# Reading the interface of a calpastatin minibinder

The target, calpastatin or a portion of it: MSDRHDLQRFVSAQETVWQQVIAELRSGHKRTHWMWFVFPQLQGLGHSAMARRYAISGLDEATAYLEHELLGSRLKTCCEIVNSLEGASVAQVFGHPDDLKFHSSMTLFAHVAGEQSPYQAALIKYFNGQEDAQTLRLLKQ

The starting binder, 77 residues long: SSSEKEIIIEILKEMIQEVNNEIWDVSDELDALQFEELASGSGNEENQERIQELEAQIKALQKRLKYLQELLEKVKQ

Modelled complex:
Amino acid sequence: MSDRHDLQRFVSAQETVWQQVIAELRSGHKRTHWMWFVFPQLQGLGHSAMARRYAISGLDEATAYLEHELLGSRLKTCCEIVNSLEGASVAQVFGHPDDLKFHSSMTLFAHVAGEQSPYQAALIKYFNGQEDAQTLRLLKQ
Amino acid sequence: SSSEKEIIIEILKEMIQEVNNEIWDVSDELDALQFEELASGSGNEENQERIQELEAQIKALQKRLKYLQELLEKVKQ
Repeated sequence: MSDRHDLQRFVSAQETVWQQVIAELRSGHKRTHWMWFVFPQLQGLGHSAMARRYAISGLDEATAYLEHELLGSRLKTCCEIVNSLEGASVAQVFGHPDDLKFHSSMTLFAHVAGEQSPYQAALIKYFNGQEDAQTLRLLKQ
Repeated sequence: SSSEKEIIIEILKEMIQEVNNEIWDVSDELDALQFEELASGSGNEENQERIQELEAQIKALQKRLKYLQELLEKVKQ
């Protein structure tokens, strides 16, 4: 098969929970456990089996994720919903530490998608334009 | 002195980062156990006890984080 990153793991994981993910994000309050495969983070940050399974191996995989017709559009949709929320911090939306996971994920995908992306807009809106230092450190390895 | 203040600020920032790393790791295990419980349709006593332990750890770490953040802001003044 030509899916050299096994992006199908994200498609499969999202399939059963997608409507719940959207409902929670639109409400402005994440309530269930889907962070690993909806806002993926760079490898090296999480250590559970779930975190390792859905870790992004590097910029090549992050690029492939954004170029994937379904996954790229879904990440954009989720990010745009979060960016549209009014009167809430990411700590209120995601809770701690999922707000840190969101920061990590947006840093990773902003690196690939660039300054005109919704991921960069999330960094500006919620993190004062600052990138996640731990993600940047791992990218330099 | 000003240089002592800068050293203290750097130490507090490092301590805050270490607490955040620990919260991330504990929460990641907690989330994985809770996700596994939903997927299987049932929990067991061992998983429930571990979940309660992890929830208590996170609560204690969050209190420590708040204390360090408040101390950092006071030192910066």

The site combines the target's helical residues Trp36, Met50, Ala51, Asp98, Leu100, Lys101, Ser104 and Gln134 with its loop residues His33, Gln41, Leu45 through Ser48, His96 and Pro97. The binder lays its first helix across this surface, while its second helix reaches the target's His96.

Every structure and binding effect described here is computed, and none is measured. Each trial edits the incumbent, the best binder so far, and is judged against it.

## 1. Asp25Arg/Asp28Leu/Phe35Leu

The binder's Asp25 grazes the target's Leu45 and His47. Its Asp28 hydrogen-bonds to target Trp36, Ser48 and the His47 backbone, and forms a salt bridge with Lys101. Its Phe35 rests on target His33, Trp36, Phe37 and Met50. Is this variant predicted to bind less or more avidly than the incumbent?

Result: Far less avidly. No reliable bound structure emerges. Losing the polar network at 28 may contribute, but the edits cannot be separated.

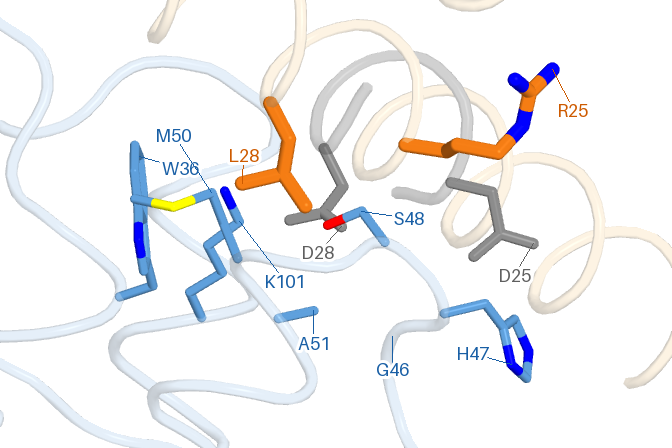
Asp28Leu and Asp25Arg near target Trp36, His47, Ser48 and Lys101, with old side chains gray, new ones orange and target residues blue. Only one of the repeated predictions is pictured each time, with dashes for its possible hydrogen bonds; only those that persist from model to model count as bonds in the text.

## 2. Trp24Met/Asp28Ser/Phe35Ile

The binder's Trp24 lies against the target's Gln41, Leu45, Leu100 and Lys101; its Asp28 and Phe35 sit as before. Would these edits improve predicted binding?

Result: Probably not; it looks far worse. Again the model cannot place the binder with confidence. Shrinking all three side chains plausibly removes too much interface.

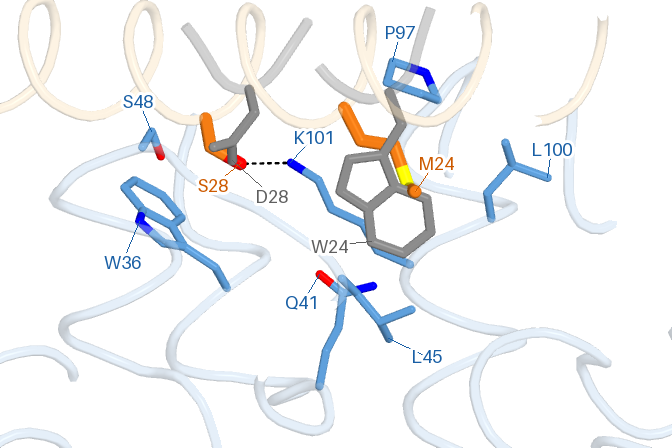
Trp24Met and Asp28Ser near target Trp36, Leu45, Leu100 and Lys101.

## 3. Asn20Leu/Asp28Leu/Asp31Ser

Besides Asp28, this changes the binder's Asn20, hydrogen-bonded to target His96, and its Asp31, which engages target His33, Trp36 and Lys101 near the like-charged Asp98. Claim: variant and incumbent are predicted to bind about equally. True or false?

Result: True, about equally. Leu28 meets target Trp36, Met50 and Ala51, Leu20 meets Gln134, and Ser31 keeps only Trp36. Hydrophobic packing and reduced repulsion may offset the lost polar bonds.

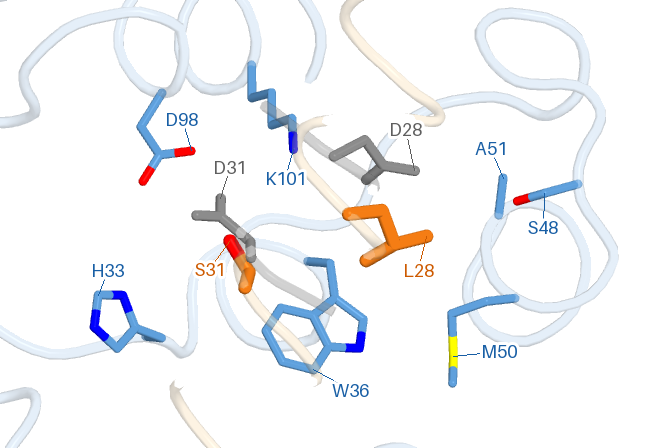
Asp28Leu and Asp31Ser near target His33, Trp36, Met50 and Asp98.

## 4. Ile23Tyr/Asp28Glu/Phe35Glu

The binder's Ile23 covers the target's His96 and Pro97, its Asp28 pairs with target Lys101, and its Phe35 sits among the target's rings. What is the predicted verdict?

Result: Detrimental. Tyr23 keeps its partners and Glu28 keeps the salt bridge, but Glu35 only brushes target His33. A charge probably suits that largely nonpolar patch poorly.

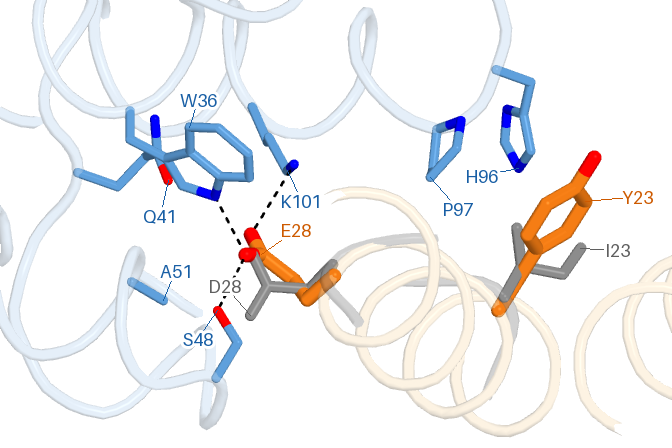
Asp28Glu and Ile23Tyr near target Trp36, His96, Pro97 and Lys101.

## 5. Ile23Asn/Asp28Leu

The binder's Ile23, on target His96 and Pro97, turns polar, while its Asp28, bonded to target Ser48 and Lys101, turns nonpolar. Should we expect less or more avid binding?

Result: Less avid. Asn23 loses target His96, and Leu28 packs as in trial 3. Position 23 may need a nonpolar side chain, or Leu28 may need its earlier companions.

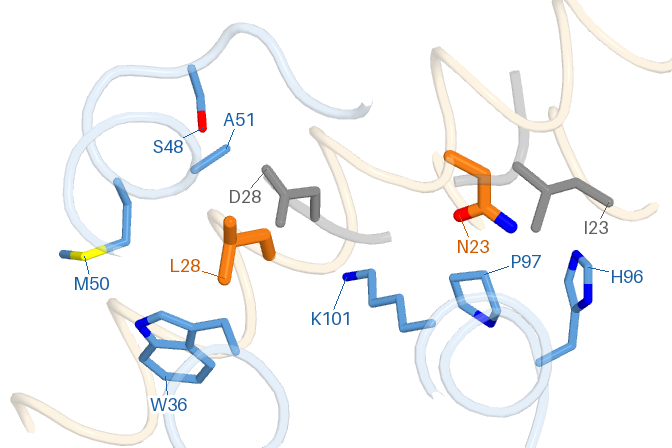
Asp28Leu and Ile23Asn near target Trp36, Met50, His96 and Pro97.

## 6. Asp31Asn/Gln62Lys/Val75Ala

The binder's Asp31 lies between the target's Asp98 and Lys101. On its second helix, Gln62 skims target His96 and Val75 has no lasting contact. Would these edits make a better binder in the model?

Result: Probably, yes, and this becomes the incumbent. Lys62 lies against target His96 and hydrogen-bonds to its backbone. Asn31 holds target His33 and Trp36, shedding both the repulsion and the salt bridge. Either change could explain the gain.

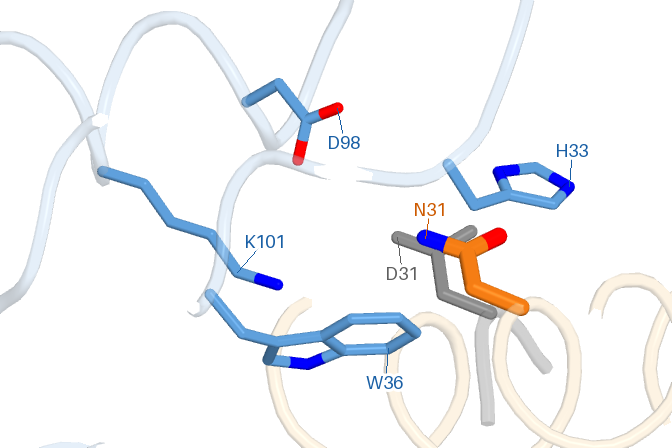
Asp31Asn near target His33, Trp36, Asp98 and Lys101.

## 7. Glu4Pro/Asn31Asp

The binder's Glu4 is away from the interface, and its Asn31 hydrogen-bonds to target His33. Claim: computed binding stays about the same. True or false?

Result: True. Pro4 makes no contact, and Asp31 keeps the bond while again facing target Asp98. That charge seems to matter little, which points toward Lys62 as the source of the previous gain.

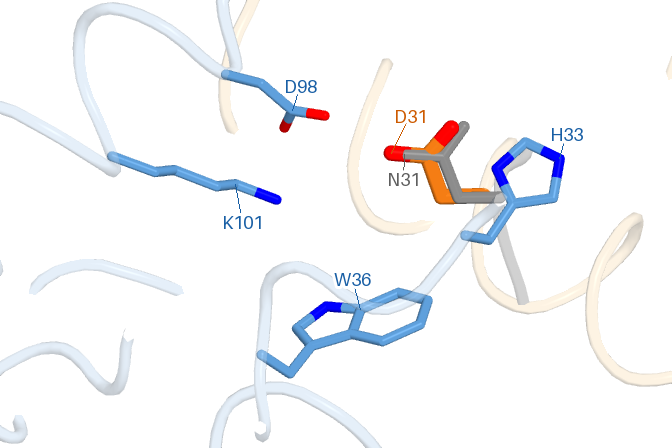
Asn31Asp near target His33, Trp36, Asp98 and Lys101.

## 8. Asn31Asp/Phe35Leu

In the incumbent, Asn31 touches target His33 and Trp36, while Phe35 now rests only on His33. What verdict do the predictions give?

Result: Beneficial. The new incumbent carries Leu35, Lys62 and Ala75, with Asp31 restored. Asp31 loses its hydrogen bond, and Leu35 lightly touches target His33, Trp36 and Met50. Since Asp31 brought no gain in trial 7, leucine is the likelier cause, though its slight contacts do not show why.

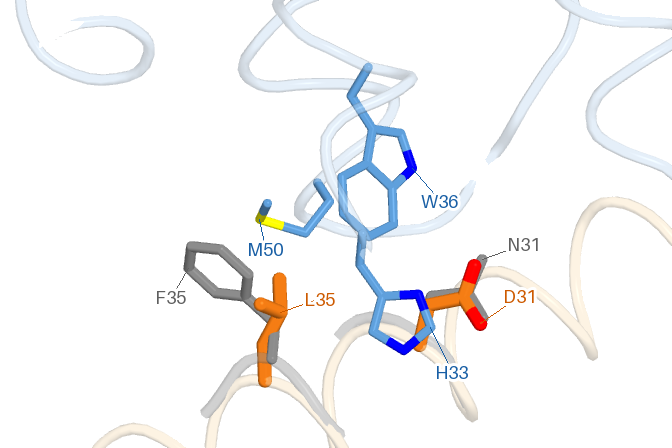
Asn31Asp and Phe35Leu near target His33, Trp36 and Met50.

## 9. Ala32Glu/Leu35Phe

The binder's Ala32 and Leu35 both graze the target's Trp36 and Met50. Is the variant expected to bind less or more avidly?

Result: Less avidly. Glu32 hydrogen-bonds to the target's Met50 backbone and Phe35 regains broad packing, but the binder's Asp25 loses a backbone bond to target His47. The larger side chains may disturb how the helix sits.

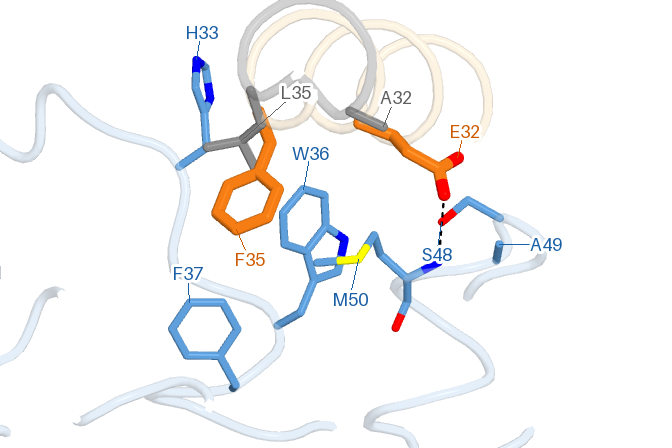
Leu35Phe and Ala32Glu near target His33, Trp36, Phe37 and Met50.

## 10. Ile11Thr/Gln57Lys

Neither Ile11 nor Gln57 of the binder steadily touches the target. Would these edits help predicted binding?

Result: Probably not; it looks unchanged. The replacements also stay clear of the target, which likely explains the indifference.

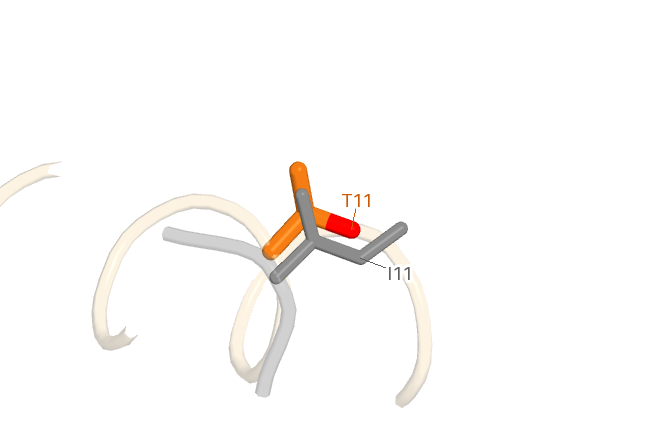
Ile11Thr, with no target residue close enough to draw.

## 11. Glu4Pro/Leu71Glu

The binder's Glu4 and Leu71 lie outside the interface, one on each helix. Claim: variant and incumbent bind about equally in the model. True or false?

Result: True, about equally. Neither new residue reaches the target. Proline can disrupt a helix, but is probably tolerated this near the chain's start.

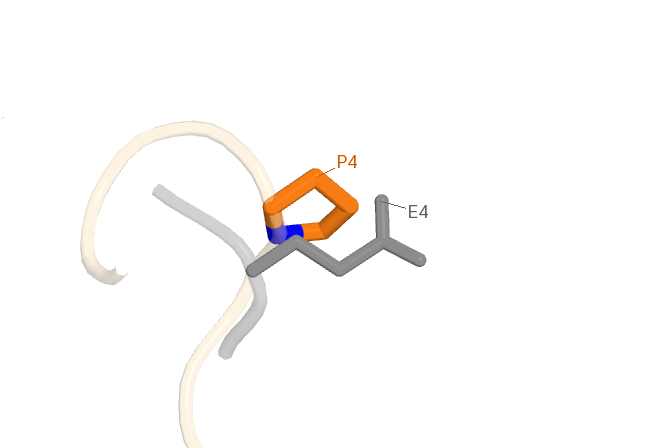
Glu4Pro, with no target residue within drawing range.

## 12. Ile23Tyr/Asp25Tyr/Gln34Leu

The binder's Ile23 covers target His96 and Pro97. Its Asp25 hydrogen-bonds to the target's His47 backbone, and its Gln34 to target His33. The predicted verdict?

Result: Strongly detrimental. All three replacements still touch those partners, but both hydrogen bonds disappear. Packing alone apparently serves these histidines less well, although Tyr23 may share the blame.

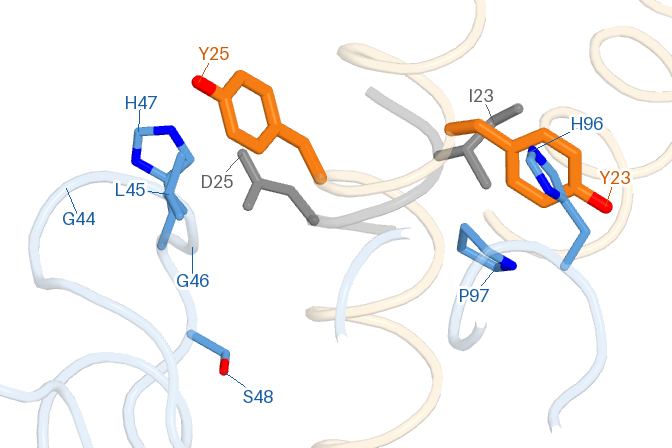
Asp25Tyr and Ile23Tyr near target His47, His96 and Pro97.

## 13. Ser27Ile/Leu35Ala

The binder's Ser27 sits against target Pro97, and its Leu35 skims target His33, Trp36 and Met50. Does the model predict less or more avid binding?

Result: Much less avid. Ile27 still meets Pro97, while Ala35 reaches only His33, and faintly. Isoleucine may crowd a tight spot, or alanine may leave too much uncovered.

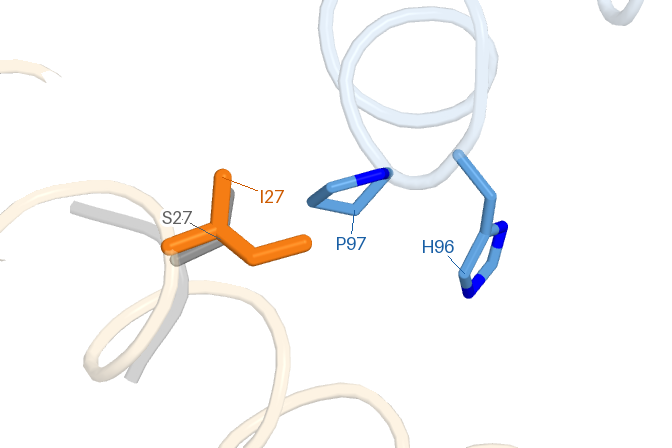
Ser27Ile beside target His96 and Pro97.

## 14. Gln17Ile/Asn20Ala/Ala32Val

The binder's Gln17 leans on target Gln134, its Asn20 engages target His96 and Leu100, and its Ala32 grazes target Trp36 and Met50. Would these edits be expected to improve the binder?

Result: Probably not; it looks far worse. Val32 gains packing on Met50, but Ile17 and Ala20 hardly reach the target, and the binder's Leu65 leaves target His96. This end of the interface seems to loosen.

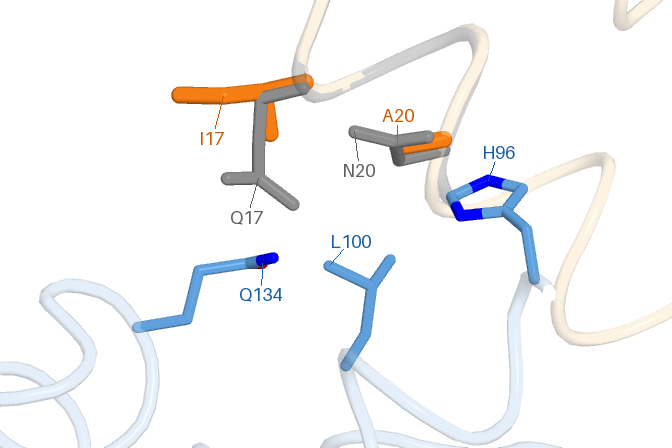
Asn20Ala and Gln17Ile near target His96, Leu100 and Gln134.

## 15. Asp28Asn/Ala32Arg

The binder's Asp28 bonds to target Trp36, Ser48 and Lys101, and its Ala32 sits one helical turn away, by target Met50. Claim: predicted binding is about equal. True or false?

Result: False; the variant is predicted to bind far worse, with no dependable placement on the target. Removing an acid and adding a bulky cation near target Lys101 could be responsible.

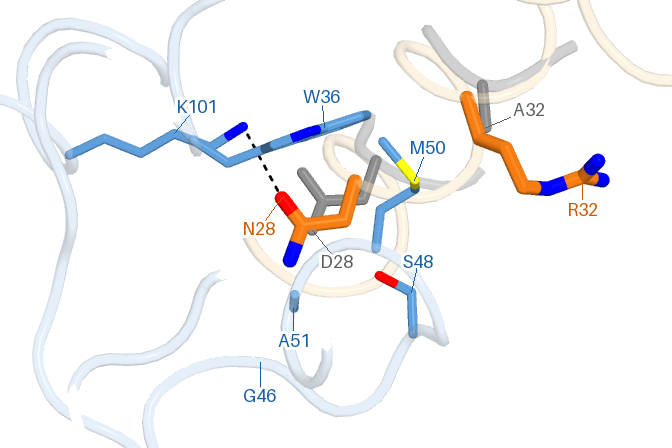
Asp28Asn and Ala32Arg near target Trp36, Ser48, Met50 and Lys101.

## 16. Asn21Ser/Trp24Tyr/Lys62Ile

The binder's Asn21 brushes target Gln134, its Trp24 spans target Gln41, Leu45, Gly46, Leu100 and Lys101, and its Lys62 bonds to the target's His96 backbone. What is the computed verdict?

Result: Strongly detrimental. The binder shifts, and Ser21 bonds to target His47. Tyr24 loses target Gln41 and Leu100, while Ile62 cannot make lysine's hydrogen bond. Weakening both anchors probably lets the helices slide.

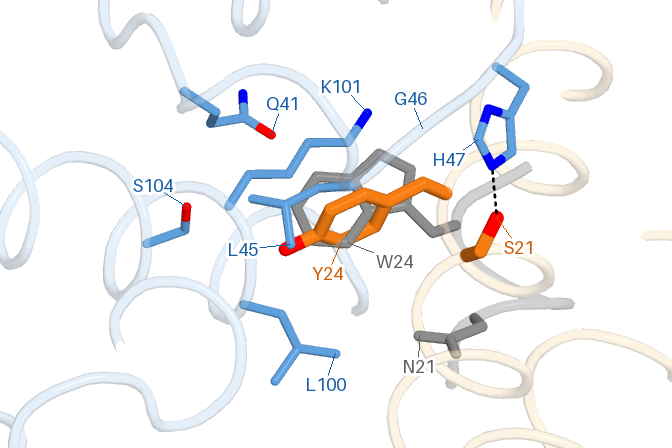
Trp24Tyr and Asn21Ser near target Gln41, Leu45, His47 and Leu100.

## 17. Ala32Glu/Leu35Phe/Gln57Lys

The binder's Ala32 and Leu35 lightly touch target Trp36 and Met50, and its Gln57 has no steady partner. Would you expect less or more avid binding?

Result: Less avid, as in trial 9. Glu32 and Phe35 add contacts around target Met50, and the binder's Asp25 again loses its backbone bond. Lys57 stays away from the target, so the other two edits are the likely cause.

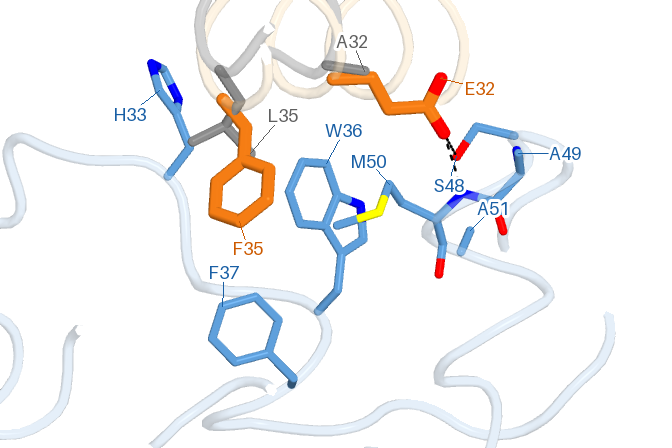
Leu35Phe and Ala32Glu near target His33, Trp36, Phe37 and Met50.

## 18. Trp24Met/Gln34Tyr

The binder's Trp24 stretches from target Gln41 and Leu45 to Leu100 and Lys101, and its Gln34 hydrogen-bonds to target His33. Would these edits improve modelled binding?

Result: Probably not; it looks worse. Met24 retains only Leu100 and Lys101, and Tyr34 meets His33 without the bond. Methionine seems too slender to bridge the site as tryptophan does, though either edit could be costly.

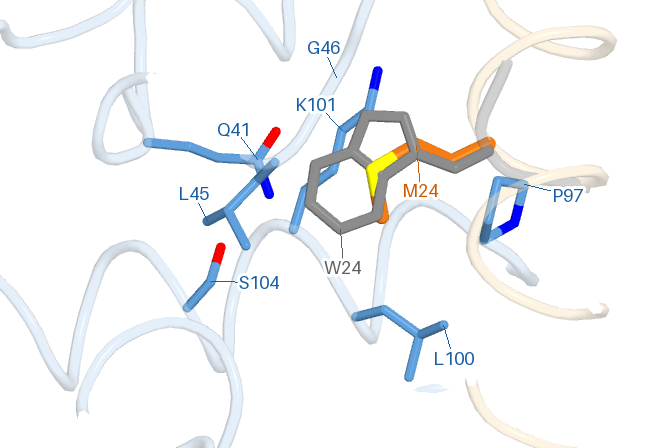
Trp24Met near target Gln41, Leu45, Leu100 and Lys101.

## What this target wants

The best design comes from trial 8: SSSEKEIIIEILKEMIQEVNNEIWDVSDELDALQLEELASGSGNEENQERIQELEAQIKALKKRLKYLQELLEKAKQ

It differs from the start by Phe35Leu/Gln62Lys/Val75Ala and is predicted to bind far better, with a confidently modelled interface.

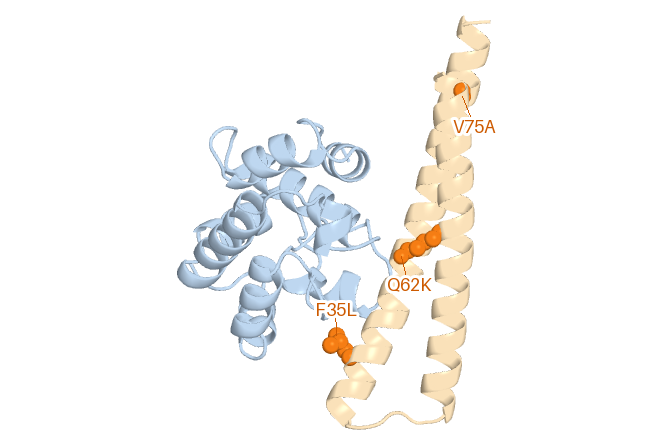
The final complex, with the target pale blue, the binder pale orange and the side chains that differ from the start as orange spheres.

Because edits came in groups, preferences at single positions are inferences. At the center of the binder's first helix, the predictions favor tryptophan at 24, bridging the target's Leu45 and Leu100, and aspartate at 28, bonding to target Trp36, Ser48 and Lys101. Leucine at 28 breaks even in just one combination.

Around the target's His96 and Pro97, they favor the binder's Asn20, nonpolar Ile23, small Ser27 and hydrogen-bonding Lys62, supported by Leu65. Polar Gln17, Asp25 and Gln34 suit target Gln134, His47 and His33, respectively. Beside target Trp36 and Met50, they favor alanine at 32 and leucine at 35, while 31 accepts aspartate or asparagine. The edits tried at remote positions 4, 11, 57 and 71 appear to matter little.

The predictions argue against shrinking the binder's Trp24, enlarging its Ala32, putting a charge at 35, or giving up hydrogen bonds to the target's histidines for packing alone.